The target is an L,D-transpeptidase from Alphaproteobacteria.

Target sequence: MKKLVCWFAAAAMLLMGGVSAKASTLIARVDVAAQKMVVTHYGKVLYEWPVSTARQGFTTPRGEFRPYRVHKLWLSRTYDNAPMPYAVFYDRGWAVHGTDAVSRLGSPASHGCVRLATPNAQTFYTLVRQVGAGNTRIIVEN

Starting minibinder sequence: MPEYTPEEEALIEASRDYYAGGDPDKILRAIKAFLEEEFGEDAGEYILEEFKAKYDGDALVDAFFQKYFGDESDGY

Modelled complex:
């Protein structure tokens, strides 16, 4: 009995120690050069979406970020209350958000934010709310 | 890149916890502390009570951030 209990406890600790409690389960990878966002959940590709990032004269900063606030609708303070539907803010004033100006998607157009077609932004917003902002990473590269 | 104030840092941490399914009272305490630092204890409490009278849950958090957080710059 004592040896079985010790072995079971050690095995349980090894199994628990093999699970990364801090690994992000939802990843949005933004490829600025390709103007594309790939969404994975537990490493499985769920979506590939065209985006618009910063146009000439503006910057979409590269890095790895965690969302810190989400809004069903945000009104831009910088740009005359322009609507930013389904906004997922990940660093200061940079967000992933929807746009109805879908003809520009796949090419740079924003002042730094990552634009999605509004239905795609709604899907991403919903995923972030379901999975949790702490389990989500936004990676901006290239 | 501008540094956040201590009150803004506390809001960011509380907001991240809120959107991770944490205790809603945590973000309310951070909002209260922000308003009291910005406007003084009496005025800050009055503003928070006005929000609570009009909003709850996500709507309260959204209205607060829209009005008082995010300074002047976004990347629309």
């Amino acid at each position: 009995m004592k040896k079985l209990v010790c072995w079971f406890a050690a095995a349980a600790m090894l199994l628990m120690g093999g699970v990364s409690a801090k690994a992000s389960t939802l990843i949005a990878r933004v490829d600025v050069a390709a103007q594309k966002m790939v969404v994975t959940h537990y490493g499985k590709v769920l979506y590939e979406w065209p985006v618009s990032t910063a146009r000439q004269g503006f910057t979409t900063p590269r890095g790895e970020f965690r969302p810190y606030r989400v809004h069903k609708l945000w009104l831009s303070r910088t740009y005359d209350n322009a609507p930013m539907p389904y906004a997922v803010f990940y660093d200061r004033g940079w967000a992933v958000h929807g746009t109805d100006a879908v003809s520009r998607l796949g090419s740079p157009a924003s002042h730094g934010c990552v634009r999605l077609a509004t239905p795609n932004a709604q899907t991403f917003y919903t995923l972030v709310r379901q999975v949790g902002a702490g389990n989500t990473r936004i990676i901006v590269e290239n | 890149m501008p540094e956040y104030t201590p009150e803004e840092e506390a809001l960011i941490e509380a907001s991240r916890d809120y959107y991770a399914g944490g205790d809603p009272d945590k973000i309310l305490r951070a909002i209260k502390a922000f308003l009291e630092e910005e406007f003084g204890e009496d005025a800050g409490e009055y503003i928070l009570e006005e929000f609570k009278a009009k909003y709850d849950g996500d709507a309260l958090v959204d209205a607060f951030f829209q009005k008082y957080f995010g300074d002047e710059s976004d990347g629309y």

All structures and binding effects described here are computed predictions, and none has been measured in an experiment.

Is there any binding penalty from Q66→R, with the starting design as the reference?

Result: None is predicted, and no bonus either. In helix 4, the binder's glutamine rests against target W74 and L75 and hydrogen-bonds to the L75 backbone. Arginine keeps W74 but leaves L75 for the backbone of target L73, apparently an even trade. The reference stays.

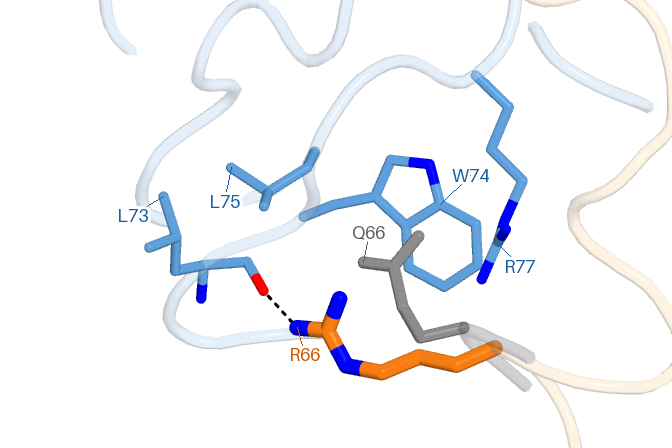
Binder Q66→R, with the old side chain in gray, the new one in orange, and target L73, W74, L75 and R77 in blue. Dashes in these pictures mark polar contacts in a single prediction; a bond that most other predictions lack is treated as absent in the text.

Does binding get worse or better with Y19→W?

Result: Neither, according to the prediction. In helix 1, tryptophan still lies against target R69 and V70, but loses tyrosine's contact with target R129 and its hydrogen bond to the V70 backbone. New contacts elsewhere, including binder R16 against target Y68, may compensate. Tyrosine is kept.

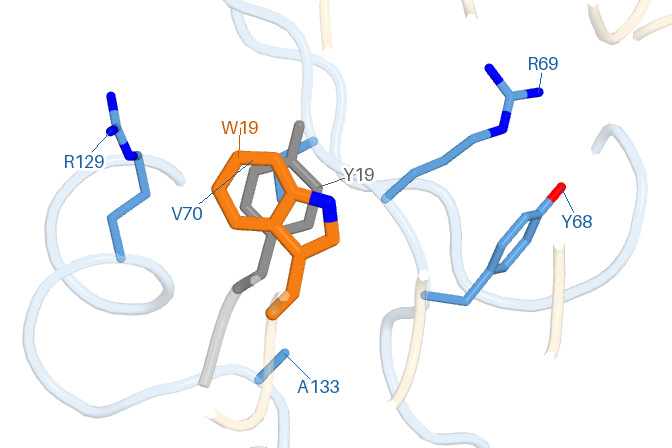
Binder Y19→W beside target R69, V70, R129 and A133.

Would M1→Q + S15→F help or hurt the interaction?

Result: The pair is predicted to hurt. The binder's first residue loses its packing against target R92 and W94. In helix 1, phenylalanine replaces serine's hydrogen bond to the target Y68 backbone with packing against Y68 and R69. Either loss could be responsible.

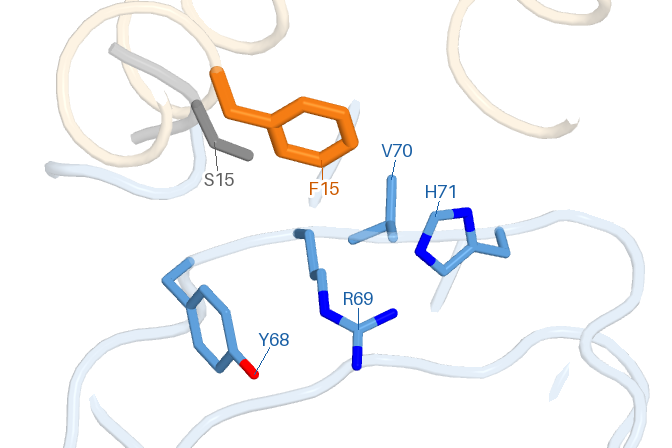
Binder S15→F beside target Y68, R69, V70 and H71.

Relative to the reference, is the E72→D + G75→H candidate a tighter or a looser binder?

Result: Looser, as modelled. Both mutations lie in the binder's tail, where position 72 makes little contact before or after. The glycine forms backbone hydrogen bonds with target G93, H111, G112 and C113; histidine adds packing but loses the H111 bond. A side chain may crowd this spot, though the pair does not isolate that effect.

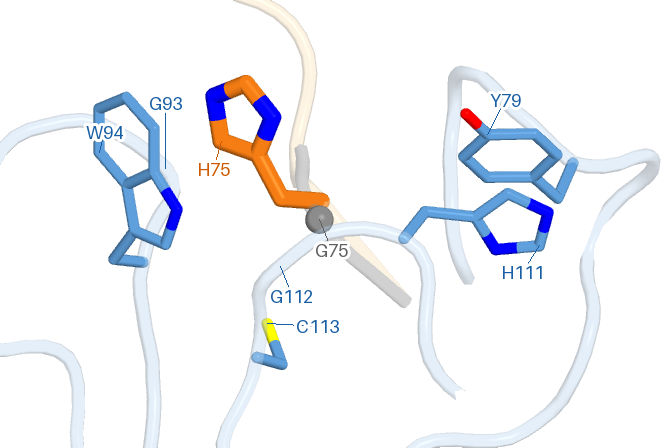
Binder G75→H among target G93, W94, H111, G112 and C113.

Could you check whether S15→L gives the target a stronger partner than the reference?

Result: No, a weaker one is predicted. Leucine touches target R69 but has no hydroxyl to bond with the target Y68 backbone. This suggests that serine's small polar contact is worth more here than added hydrophobic bulk.

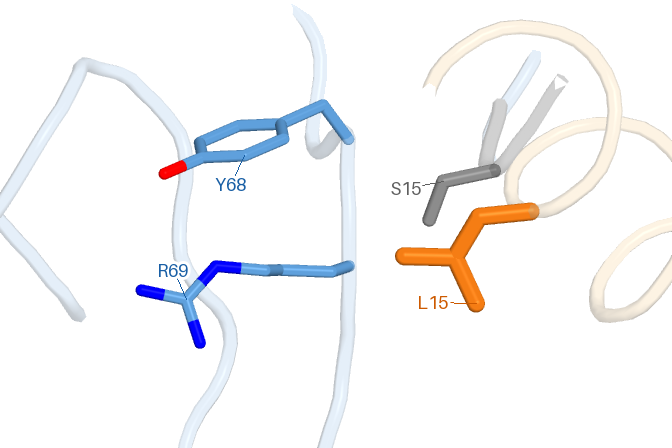
Binder S15→L beside target Y68 and R69.

Does Q66→V + G75→T carry any binding penalty?

Result: Yes, a large predicted penalty. Neither new residue can be placed reliably, so there are no new contacts to interpret. Valine cannot make glutamine's side-chain hydrogen bond from helix 4, and branched threonine may disturb the tail's close backbone pairing. Their shares of the damage cannot be separated.

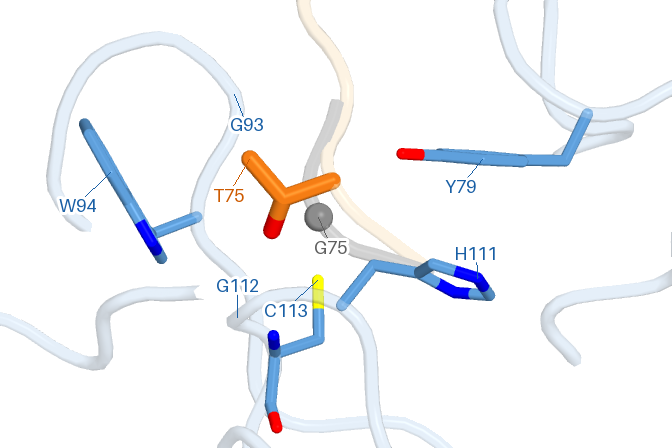
Binder G75→T with target G93, H111, G112 and C113.

Can you tell whether binding gets worse or better with D71→Y?

Result: Worse, the prediction says. This binder loop position only grazes target R77, whether it holds an acid or an aromatic ring. The contacts do not explain the decline.

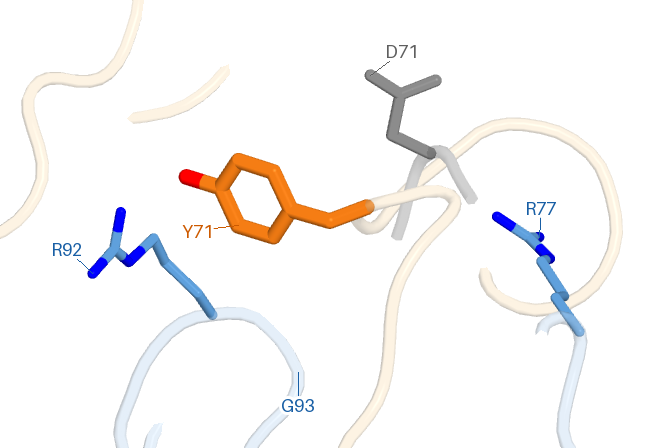
Binder D71→Y with target R77, R92 and G93.

Would A20→D help or hurt the interaction with the target?

Result: It is predicted to help. From helix 1, alanine only brushes the target loop at G132 to G134, whereas aspartate settles against G132. Elsewhere, binder R16 gains contact with target Y68, binder F65 meets target W74, and binder E72 bonds to the target G93 backbone. A longer, polar side chain may suit the loop's exposed backbone and help seat the binder. This candidate becomes the reference.

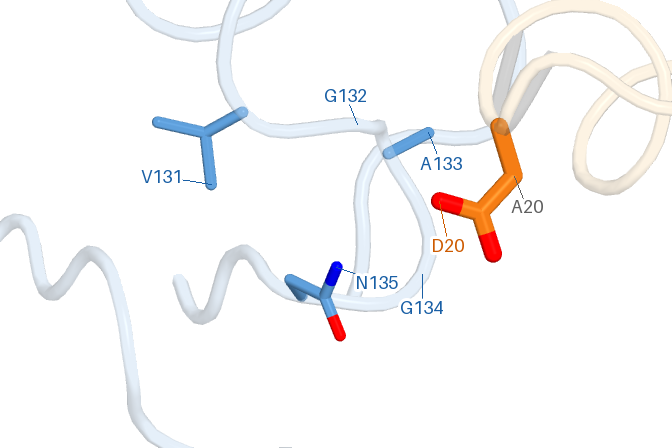
Binder A20→D beside target G132, A133 and G134.

Compared with the new reference, does the Y19→F candidate bind more tightly or more loosely?

Result: More loosely, in the model. Removing the hydroxyl ends the hydrogen bond to the target V70 backbone, and the ring trades target R69 for neighbours including P67 and V128. Binder D58 also loses its salt bridge to target R129. Tryptophan gave up the same hydrogen bond at no clear cost, so the wider rearrangement may matter more than that bond alone.

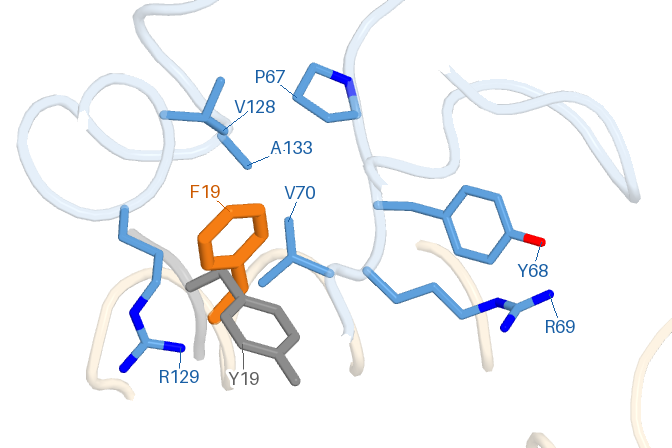
Binder Y19→F among target P67, R69, V70, V128 and R129.

Does Y4→F + Y76→T give the target a stronger partner than the reference?

Result: No, a far weaker one is predicted. In the binder's opening loop, position 4 still leans on target R92. At the other end, the terminal tyrosine nestles among target S76, Y79, A82, M84 and H97. Of these, threonine keeps only Y79 and M84, although it hydrogen-bonds to target H111 and R115. An underfilled pocket is the likelier cause, but neither mutation is tested alone.

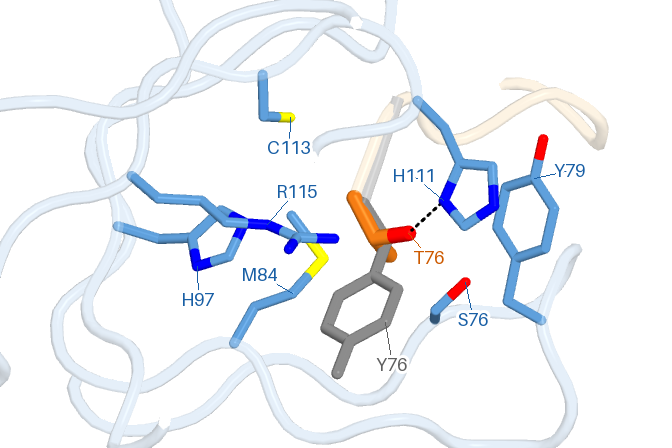
Binder Y76→T among target Y79, M84, H97, H111 and R115.

Any binding penalty from F51→L?

Result: None; the prediction is a bonus. Neither side chain has a lasting contact with the target from this helix 3 position, and binder F69 loses its packing against target Y68. The contacts do not account for the gain, which might come from packing within the binder. The mutation joins A20→D in the reference.

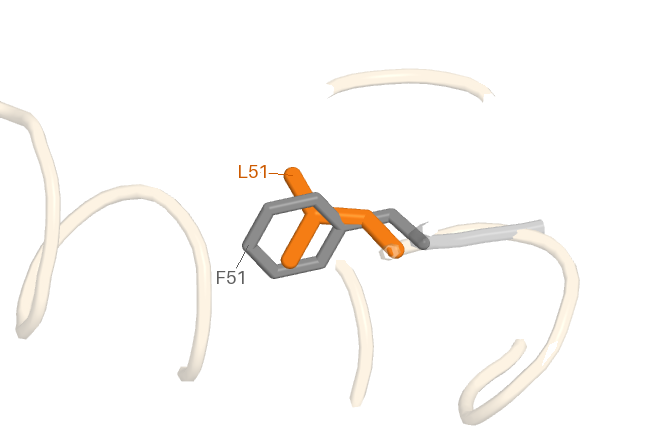
Binder F51→L, with no target residue near enough to draw.

Should we expect worse or better binding with S73→T?

Result: Most likely neither, by the prediction. In the tail, threonine's extra methyl group turns a glancing contact with target T78 into packing, and binder M1 picks up target R92 and W94. Added contacts need not bring a benefit, and serine stays.

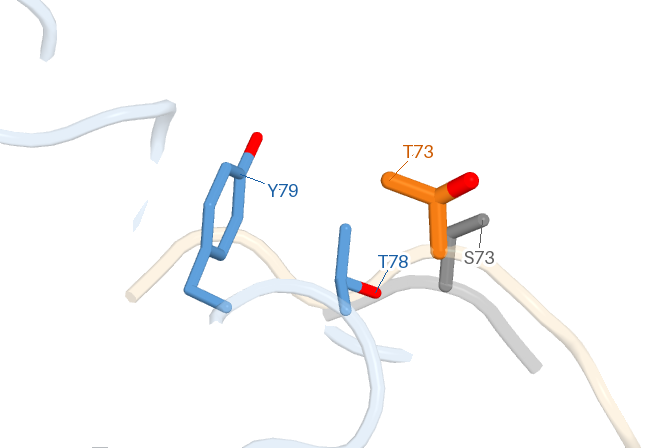
Binder S73→T beside target T78 and Y79.

Does R16→L help or hurt the interaction?

Result: It is predicted to hurt badly. This helix 1 arginine sits near target R66, another positive charge, but it also packs against target R66, Y68 and A133 and bonds to the P67 backbone. Leucine retains only Y68, and binder Y19 loses its backbone bond to target A133. Those losses appear to outweigh any relief from charge repulsion.

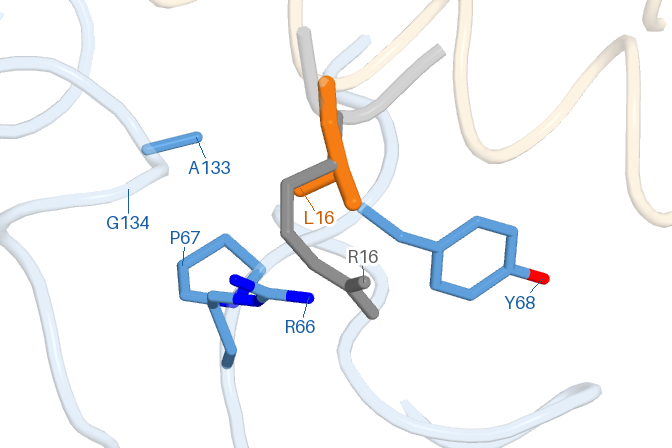
Binder R16→L among target R66, P67, Y68 and A133.

Relative to the reference, does S15→F alone make a tighter or a looser binder?

Result: A much looser one, as computed. The ring again lies against target Y68 and R69 at the expense of serine's hydrogen bond, and the backbone bond between binder Y19 and target A133 disappears. Together with the leucine candidate, this suggests that bulky, nonpolar residues here spoil the fit of helix 1.

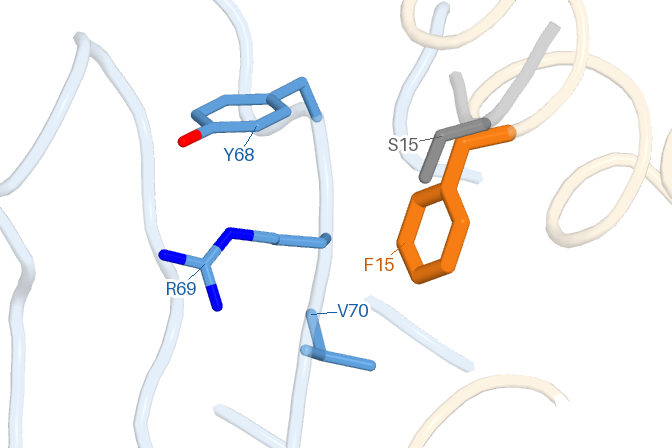
Binder S15→F beside target Y68, R69 and V70.

Could you work out whether I27→L + Y46→E gives the target a stronger partner than the reference?

Result: Yes, a stronger partner is predicted. These positions, in helices 2 and 3, have no stable target contact before or after, so the interface offers no explanation. An effect on the binder's fold or overall charge is possible, and neither mutation can take the credit alone. Both are carried forward.

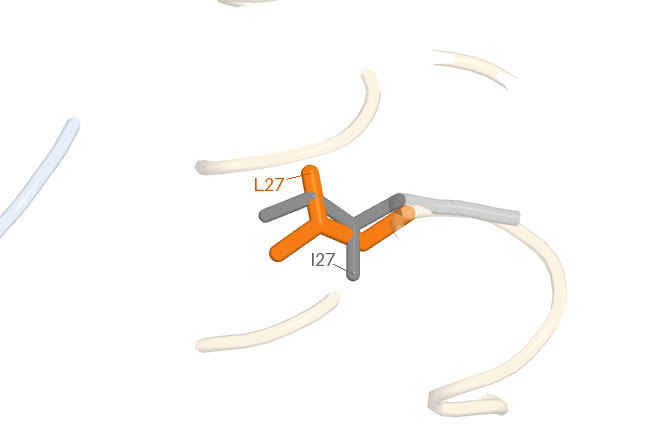
Binder I27→L, with no target residue close enough to show.

Is there a binding penalty from D74→H?

Result: Yes, a penalty is predicted. The tail's aspartate hydrogen-bonds to target S76 and the R77 backbone, while its own backbone bonds to target T78. Histidine loses these bonds and lies against target G93 and W94. Binder G75 and Y76 also lose contacts, suggesting that the small acid helps position the tail. Aspartate is kept.

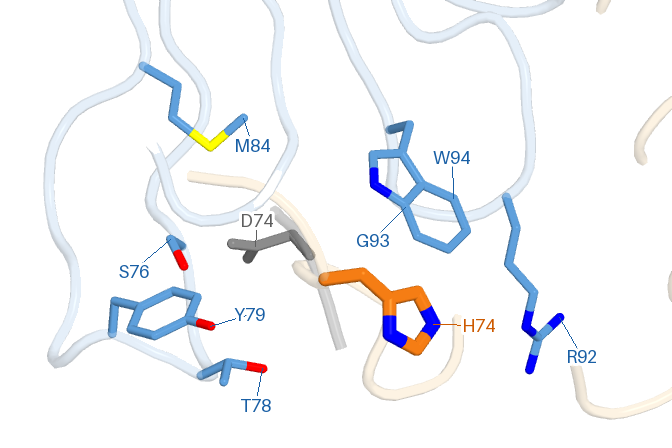
Binder D74→H among target S76, T78, G93 and W94.

The best design overall carries A20→D + I27→L + Y46→E + F51→L and is predicted to bind far better than the starting design, with a confidently modelled interface.

Final sequence: MPEYTPEEEALIEASRDYYDGGDPDKLLRAIKAFLEEEFGEDAGEEILEELKAKYDGDALVDAFFQKYFGDESDGY

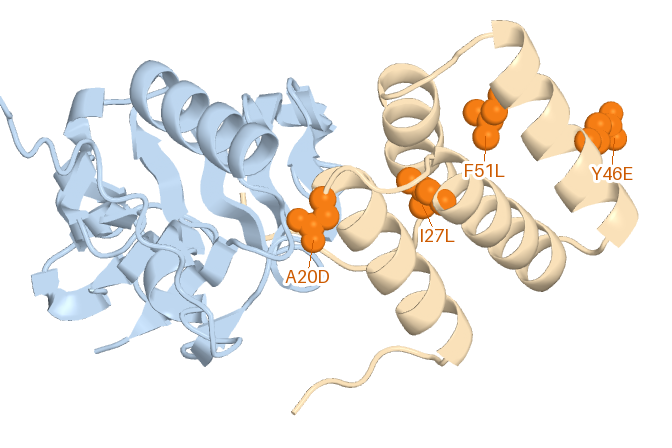
The final complex, with the target in pale blue, the binder in pale orange and the side chains that differ from the start as orange spheres.

The predictions favor a binder that holds this target through helix 1, helix 4 and the tail. In helix 1, they favor a small hydrogen-bonding serine at 15, an arginine at 16 that reaches the target P67 backbone, and an aspartate at 20 against the target's G132 loop. Position 19 accepts tyrosine or tryptophan but fares worse with phenylalanine. In helix 4, binder D58 pairs with target R129, and binder D62 and F65 meet target H71, though these positions are untested. Position 66 accepts a long polar residue, either glutamine or arginine.

In the tail, the favored pattern is aspartate at 74 for hydrogen bonds, glycine at 75 for backbone pairing and tyrosine at 76 to fill the pocket, with the evidence for 75 and 76 coming only from paired mutations. Away from the interface, the predictions favor binder L51, and L27 together with E46. They disfavor hydrophobic bulk at 15, replacing the arginine at 16 merely because a like charge is near, and trading the tail's hydrogen bonds for extra packing.